# Mutating a nanobody against a DUF1330 protein

The target is a DUF1330 domain-containing protein from Rhodobacterales, and the binder is a 126-residue nanobody.

Target sequence: MAVTVLALTTLHPGGDAALQTYLDVVGPLMESAGARLVSRHAVARVLAGDGPARYVSLVSYPSEAAVREVFESPAYLALSSVKAAAFSHYEVSLLDRMV

Starting nanobody: QVQLQESGGGLVMTGGSLRLSCAVSGRTSTLNVVAWFRQAPGKEREFVSGMRWSSGSSYSADSVKDRFTISRDKTKNTVYLQMNSLKPEDTAVYYCAAEQLPMDLSLIEANDFMYWGQGTQVTVSS

This is the structural model for those sequences.
Amino acid sequence: MAVTVLALTTLHPGGDAALQTYLDVVGPLMESAGARLVSRHAVARVLAGDGPARYVSLVSYPSEAAVREVFESPAYLALSSVKAAAFSHYEVSLLDRMV
Amino acid sequence: QVQLQESGGGLVMTGGSLRLSCAVSGRTSTLNVVAWFRQAPGKEREFVSGMRWSSGSSYSADSVKDRFTISRDKTKNTVYLQMNSLKPEDTAVYYCAAEQLPMDLSLIEANDFMYWGQGTQVTVSS
């Protein structure tokens, strides 16, 4: 059963090289797992509250197991310093459907 | 960083043909999808045709699928749009776009793309 992953990200100023390193690793992992970008939006302005981040992305995976293939992989887990250099805000969550 | 430059637009009579080119430069090894969009005056930017960079598999909007063909030459890092049997409603600015993350070609929307060219005008006269 397909599942949705939410990514909330803000890029570090000057983090372009780290972002490219991150995408070089994560892009092929996502493709191999069958992930598909569903939508991407930049936050234009915050209407209430603190705001989530600069970018909001929804990514579809064919199963929860496919999500684990990416986020539990050794290649992904090795990216912690790269992520810290690329993103000033980085949150990724598996979403559930409401009843 | 990826940079895109369109060329090949111009004025053409109804029934005519044009071939658009999109030169892709920069970090092209990480591209997943390259696509053509168009924007007619007073309308929103709409999907025309897209291609998975690695496999060459493609998908085109229903309104153009029998008249337009997307192709690429990976050695030249160039994507093409062959437009045949042109109609006045094809008049628009045509944009090349690219994205590094995988997406479903049948569900492509403009907001999904991070990299855009400047556009090339295509005008089809009756």

All structures here are computed, as is every verdict on whether binding rises, falls or holds; nothing is measured. Residues are numbered sequentially along each chain, not by an antibody scheme.

The starting design sits across a helix and the neighboring strands. On the helix, CDR1 residue R27 forms a salt bridge with target D24, and N32 hydrogen-bonds to target E31. In CDR3, L101 and P102 rest against target M30, while E99 pairs with target R40 on a strand. CDR2 leaves R52 near a like charge, target R36.

Each mutant is compared with its parent, the best design up to that point.

## P102->Y and N111->L

In CDR3, P102 packs against target M30 and E31 and makes a backbone hydrogen bond with target L37. N111 only grazes target R40 and H41. Does this double mutant retain, exceed or fall short of the parent's binding?

Result: It is predicted to fall far short. No reliable pose emerges. Tyrosine may be too bulky for proline's place, but the two mutations cannot be separated here.

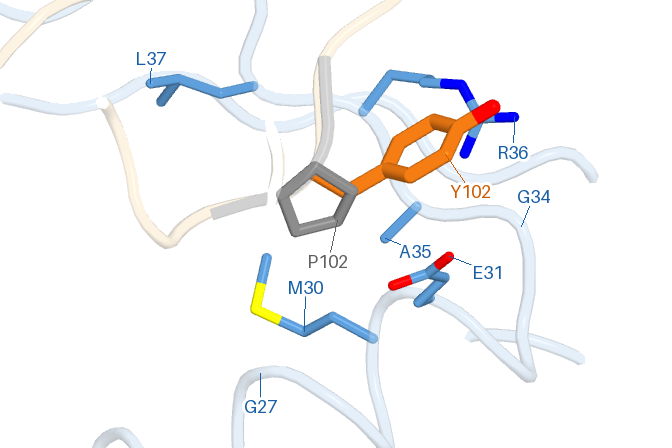
P102->Y overlaid on the parent's pose near target M30, E31 and L37, with the old side chain gray, the new one orange and target residues blue. These views use one predicted model apiece and draw its polar contacts as dashes; the discussion ignores those that don't recur across predictions.

## T30->S and M103->I

T30 in CDR1 leans on target D24, and M103 in CDR3 on target L37. Would this pair count as affinity-maturing?

Result: Yes, predicted affinity improves, and the mutant becomes the parent. S30 hydrogen-bonds to target D24. I103 just brushes target R36, against which binder D104 now packs. A hydroxyl suits a carboxylate, so the new bond may explain the gain, though neither mutation is tested alone.

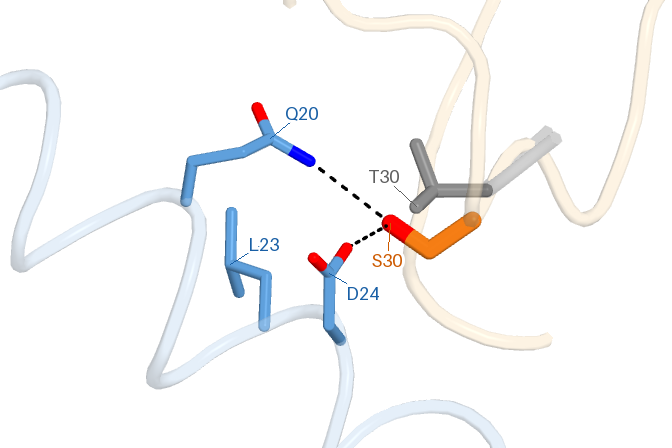
T30->S beside target Q20, L23 and D24.

## M114->Y

M114 in CDR3 lies against target R40. With tyrosine there, is binding tightened or loosened?

Result: Loosened, by the look of the model. Y114 hardly reaches target R40. Flexible methionine may follow the arginine side chain better than a rigid ring can.

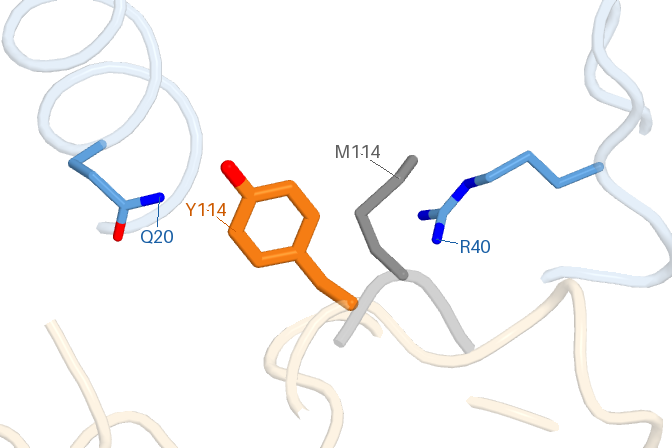
M114->Y with target Q20 and R40.

## P102->F

Binder P102 touches both the helix, at target M30 and E31, and the strand, at target L37. Does phenylalanine match, beat or trail it?

Result: It trails far behind in predicted binding, with no dependable pose. An aromatic ring probably crowds this junction, and the loop also loses proline's backbone constraint.

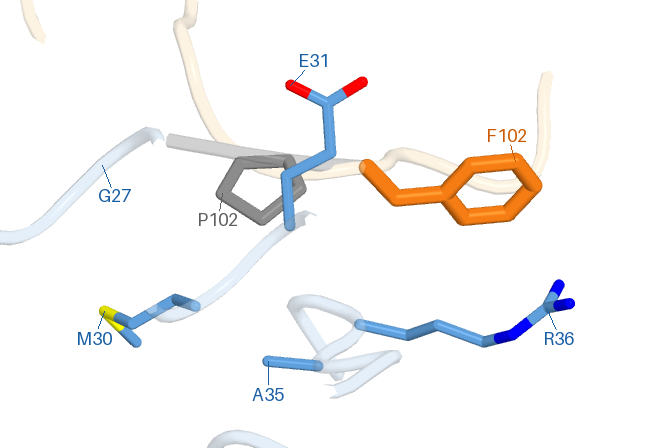
P102->F near target G27, M30, E31 and R36.

## S29->N and I103->D

S29 in CDR1 hydrogen-bonds to target D24 in this parent, while I103 skims target R36. Do these mutations mature affinity?

Result: No, predicted affinity erodes sharply, and the pose is uncertain. Asparagine might disrupt the hydrogen bond, or aspartate might sit poorly near hydrophobic target L37. Either or both could be responsible.

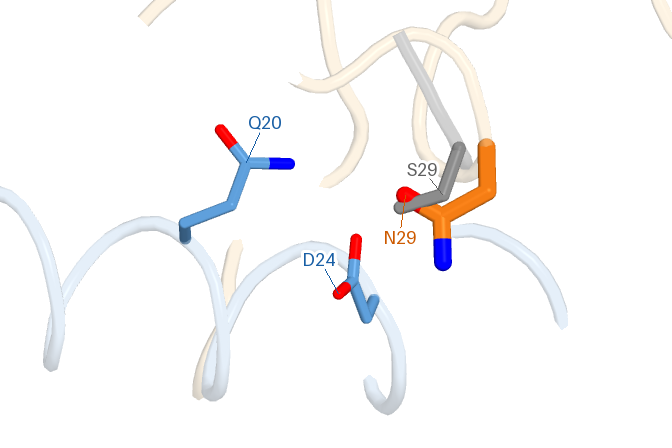
S29->N overlaid on the parent's pose, with target Q20 and D24.

## Q100->T

Q100 in CDR3 hydrogen-bonds to target Q20 on the helix. Does threonine tighten or loosen the grip?

Result: The prediction is a much looser grip, without a trustworthy pose. Threonine is polar too, but probably too short to reach target Q20.

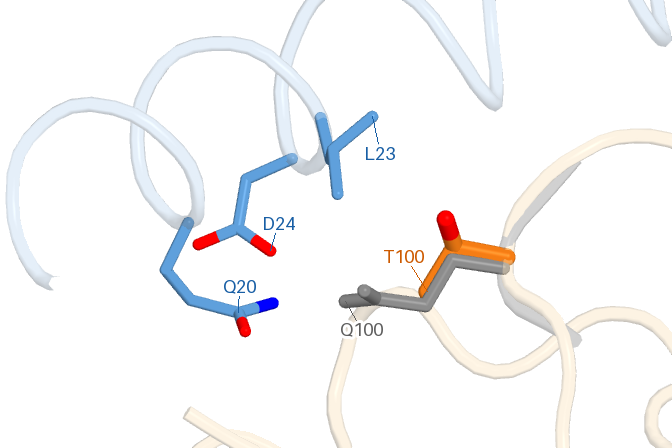
Q100->T facing target Q20, L23 and D24.

## S54->Y

S54 in CDR2 makes only glancing contact with target E31. Does the tyrosine mutant keep, surpass or fall below the parent's binding?

Result: It falls below in the prediction. The mutant cannot be placed with confidence, and so slight an original contact does not explain the loss.

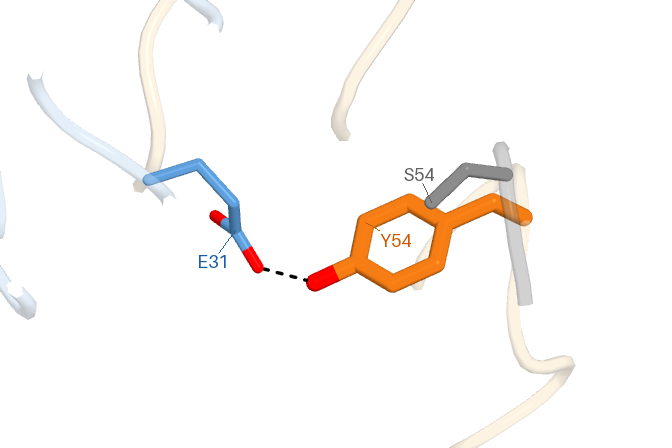
S54->Y near target E31.

## I103->L

Binder I103 sits at the fringe of target R36. Is a swap to its isomer affinity-maturing?

Result: No, predicted affinity stays about flat, and I103 is kept. L103 packs against target L37, and binder P102 picks up target A35. These contacts bring no clear benefit, suggesting some freedom in hydrophobic shape at this position.

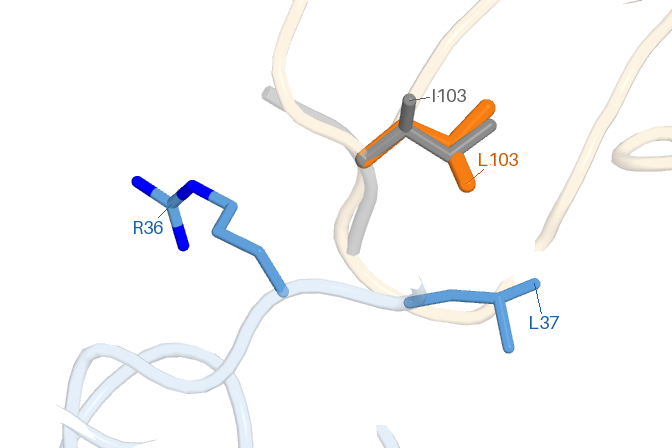
I103->L beside target R36 and L37.

## Q100->Y

Binder Q100 offers its amide to target Q20. With tyrosine in its place, is the complex tighter or looser?

Result: Much tighter, going by the model, and Y100 is carried forward. It keeps a hydrogen bond to target Q20 while packing against both Q20 and L23. Binder D112 also gains contact with target L37, and M114 with target Y55. Tyrosine likely suits this patch because it combines a polar tip with a broad face that can cover leucine.

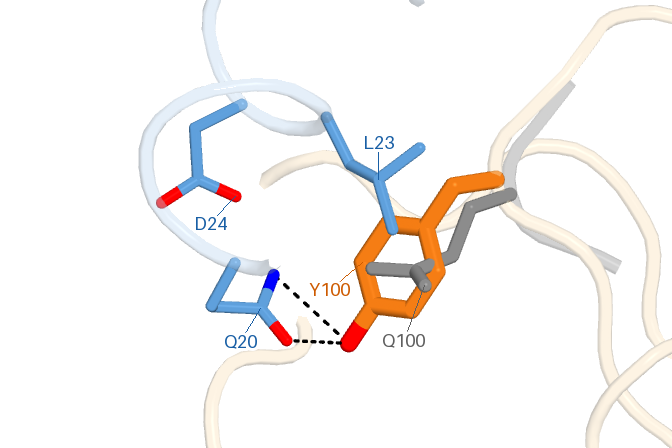
Q100->Y with target Q20, L23 and D24.

## Y100->N

Binder Y100 now spans target Q20 and L23. Does asparagine preserve, improve or weaken binding?

Result: It greatly weakens predicted binding. N100 still touches target L23 but loses Q20, and a regained hydrogen bond from binder S29 to target D24 does not compensate. Like threonine, asparagine seems to lack the reach.

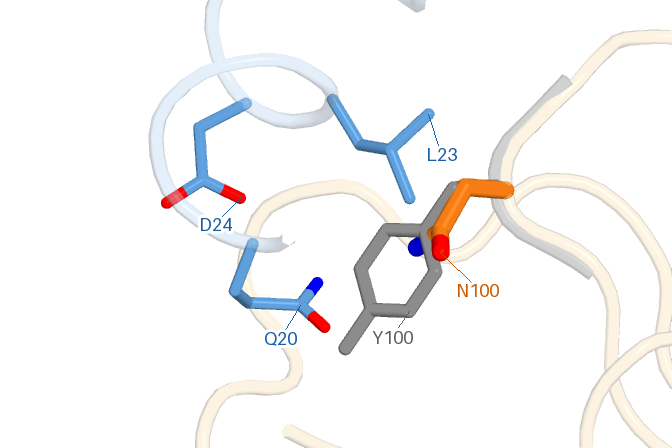
Y100->N next to target Q20, L23 and D24.

## D112->Q

D112 in CDR3 rests on target L37 and has a backbone hydrogen bond with target R40. Would glutamine mature affinity?

Result: Yes, by a large predicted margin, and this mutant becomes the parent. Q112 keeps those contacts and adds hydrogen bonds to the backbone of target L37 and V38. Elsewhere, binder E99 meets target L37, and framework residue Q1 engages target L19 and Q20.

Glutamine is longer than aspartate, and its amide can donate hydrogen bonds as well as accept them. That probably fits an exposed strand edge better than a negative charge does, even with target R40 nearby.

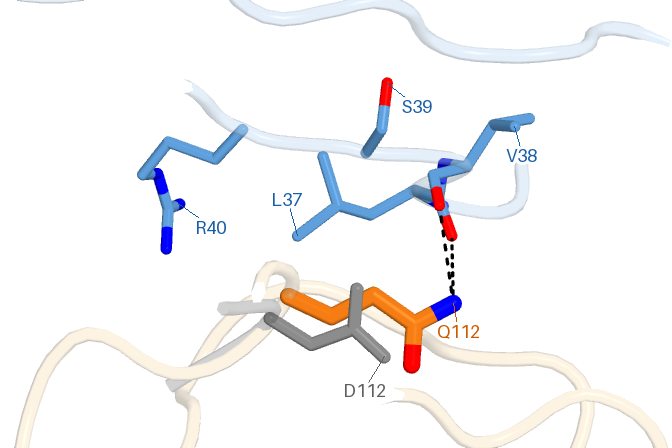
D112->Q along target L37, V38, S39 and R40.

## R27->K and Y100->R

Binder R27 packs against target Q20 and forms a salt bridge with D24. Y100 hydrogen-bonds to target Q20 and covers L23. Do these mutations tighten or loosen binding?

Result: They loosen it greatly in the model. K27 and R100 both pair with target D24, and R100 touches L23, but both let go of Q20. Binder P102 gains target R36, while S30 loses its hydrogen bond to target D24 and Q1 slips from target D16 and L19. Extra charge pairing seems a poor trade for these contacts, though the blame cannot be split from this mutant alone.

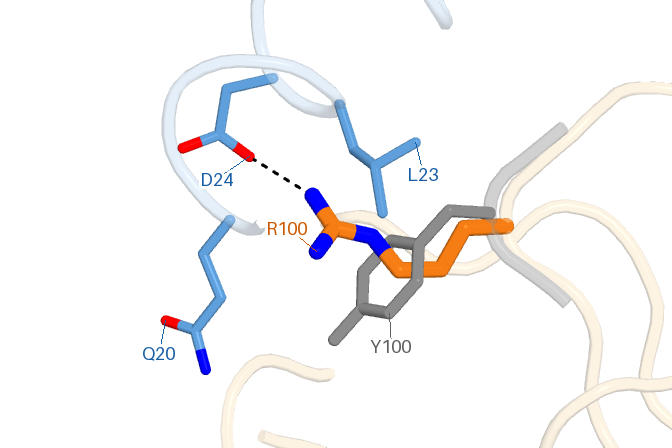
Y100->R in the double mutant, with target Q20, L23 and D24.

## P102->L

Binder P102 still nestles against target M30 and E31, its backbone bonded to target L37. Does leucine equal, exceed or fall short of it?

Result: Predicted binding falls far short. L102 keeps the backbone bond and touches target E31 and R36, but leaves M30. Binder R52 is no longer close to target R36, yet easing that repulsion brings no rescue. With the aromatic mutants, this suggests that the site favors proline's compact, rigid shape.

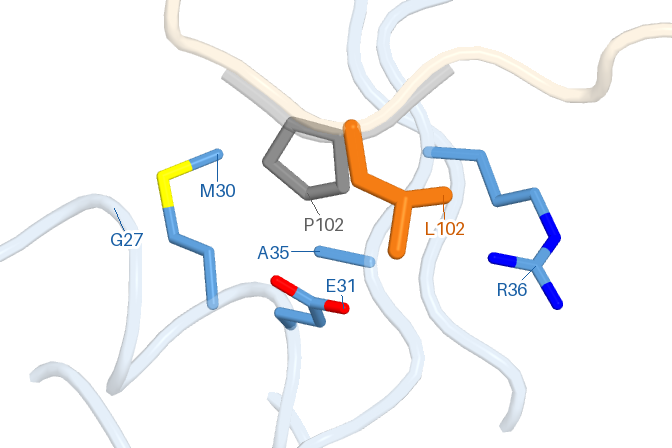
P102->L among target G27, M30, E31 and R36.

## S30->L and F113->M

Binder S30 hydrogen-bonds to target D24, and F113 in CDR3 scarcely meets target R40. Is this combination affinity-maturing?

Result: No, it erodes predicted affinity. L30 packs against target D24 and P28 but has no hydroxyl to offer. M113 remains marginal, and binder Q1 loses target L19. The missing hydrogen bond is a plausible cause, although M113 could also alter the loop's support.

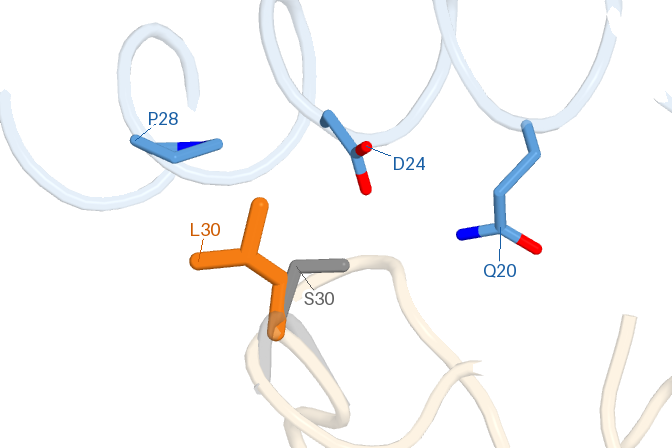
S30->L near target Q20, D24 and P28.

## S30->E and L101->V

Binder S30 is bonded to target D24, while L101 in CDR3 sits on target M30. Is this mutant tighter or looser?

Result: Looser, according to the prediction. E30 touches target D24 without the hydrogen bond, putting like charges together. V101 contacts target M30 and L37, while binder E99 loses L37. Repulsion may be the problem, but valine's part is unresolved.

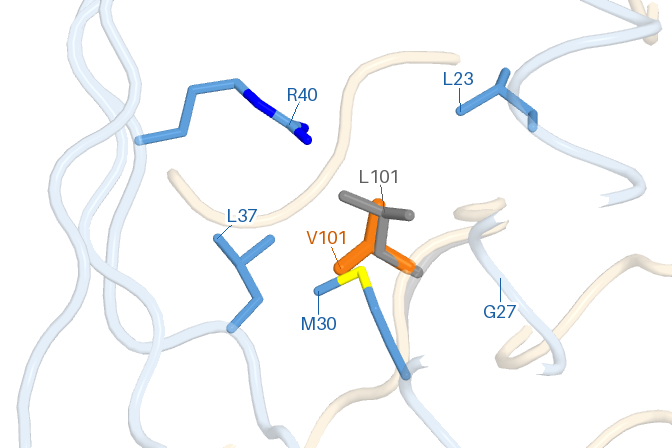
L101->V with target L23, M30, L37 and R40.

## Y100->R

This time only binder Y100 changes, at its spot against target Q20 and L23. Does arginine retain, exceed or fall short of the parent's binding?

Result: It falls short in the prediction, though by less than when paired with R27->K. R100 hydrogen-bonds to the side chain and backbone of target Q20, touches L23 and forms a salt bridge with D24. Binder L101 gains target L23 and Y115 bonds to target Q20, but Q1 loses contacts with target D16, L19 and Q20.

Arginine has the reach, yet its polar contacts apparently cannot make up for tyrosine's ring and the disturbance at Q1. The steeper drop in the double mutant suggests that R27->K has its own cost.

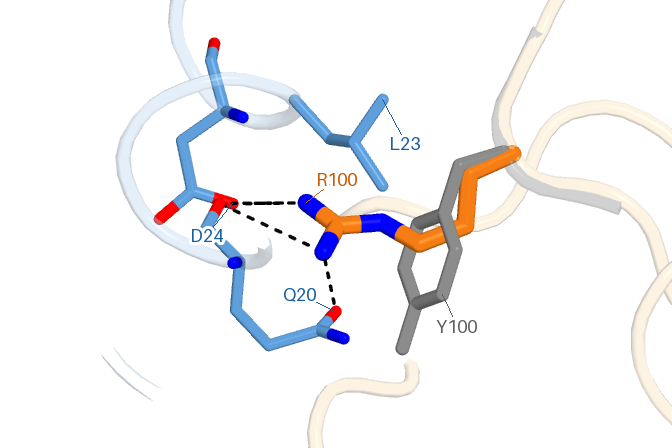
Y100->R as a single mutation, beside target Q20, L23 and D24.

## What the target wants

The best design carries T30->S, M103->I, Q100->Y and D112->Q. It has a confidently modelled interface and is predicted to bind far better than the start.

Final nanobody: QVQLQESGGGLVMTGGSLRLSCAVSGRTSSLNVVAWFRQAPGKEREFVSGMRWSSGSSYSADSVKDRFTISRDKTKNTVYLQMNSLKPEDTAVYYCAAEYLPIDLSLIEANQFMYWGQGTQVTVSS

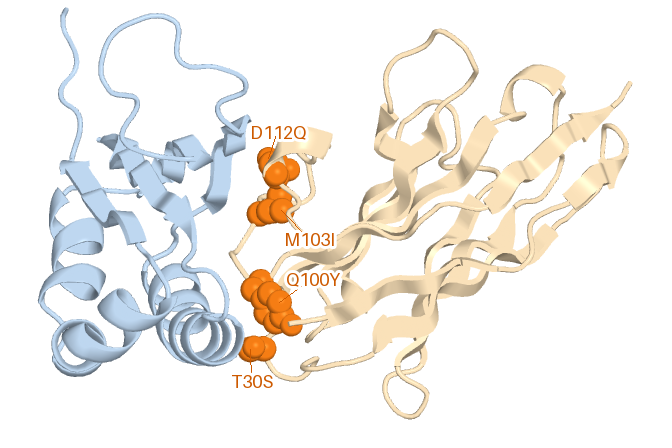
The final complex, with the target pale blue, the binder pale orange and side chains that differ from the start as orange spheres.

Along the helix, the predictions favor tyrosine at binder position 100, where it both hydrogen-bonds to target Q20 and covers L23. Target D24 appears best served by arginine at binder 27 and small hydroxyl side chains at 29 and 30, though those positions change only in double mutants.

Between helix and strand, they favor proline at binder 102, packed with L101 against target M30. Position 103 accepts isoleucine or leucine. Along the strand, they favor glutamine at binder 112 to bond with the backbone of target L37 and V38, and flexible methionine at 114 against target R40, which also pairs with binder E99.

The predictions argue against larger replacements for binder P102, short polar residues or arginine at 100, and tyrosine at 54 or 114. More tentatively, they disfavor leucine or a negative charge at binder 30, next to target D24.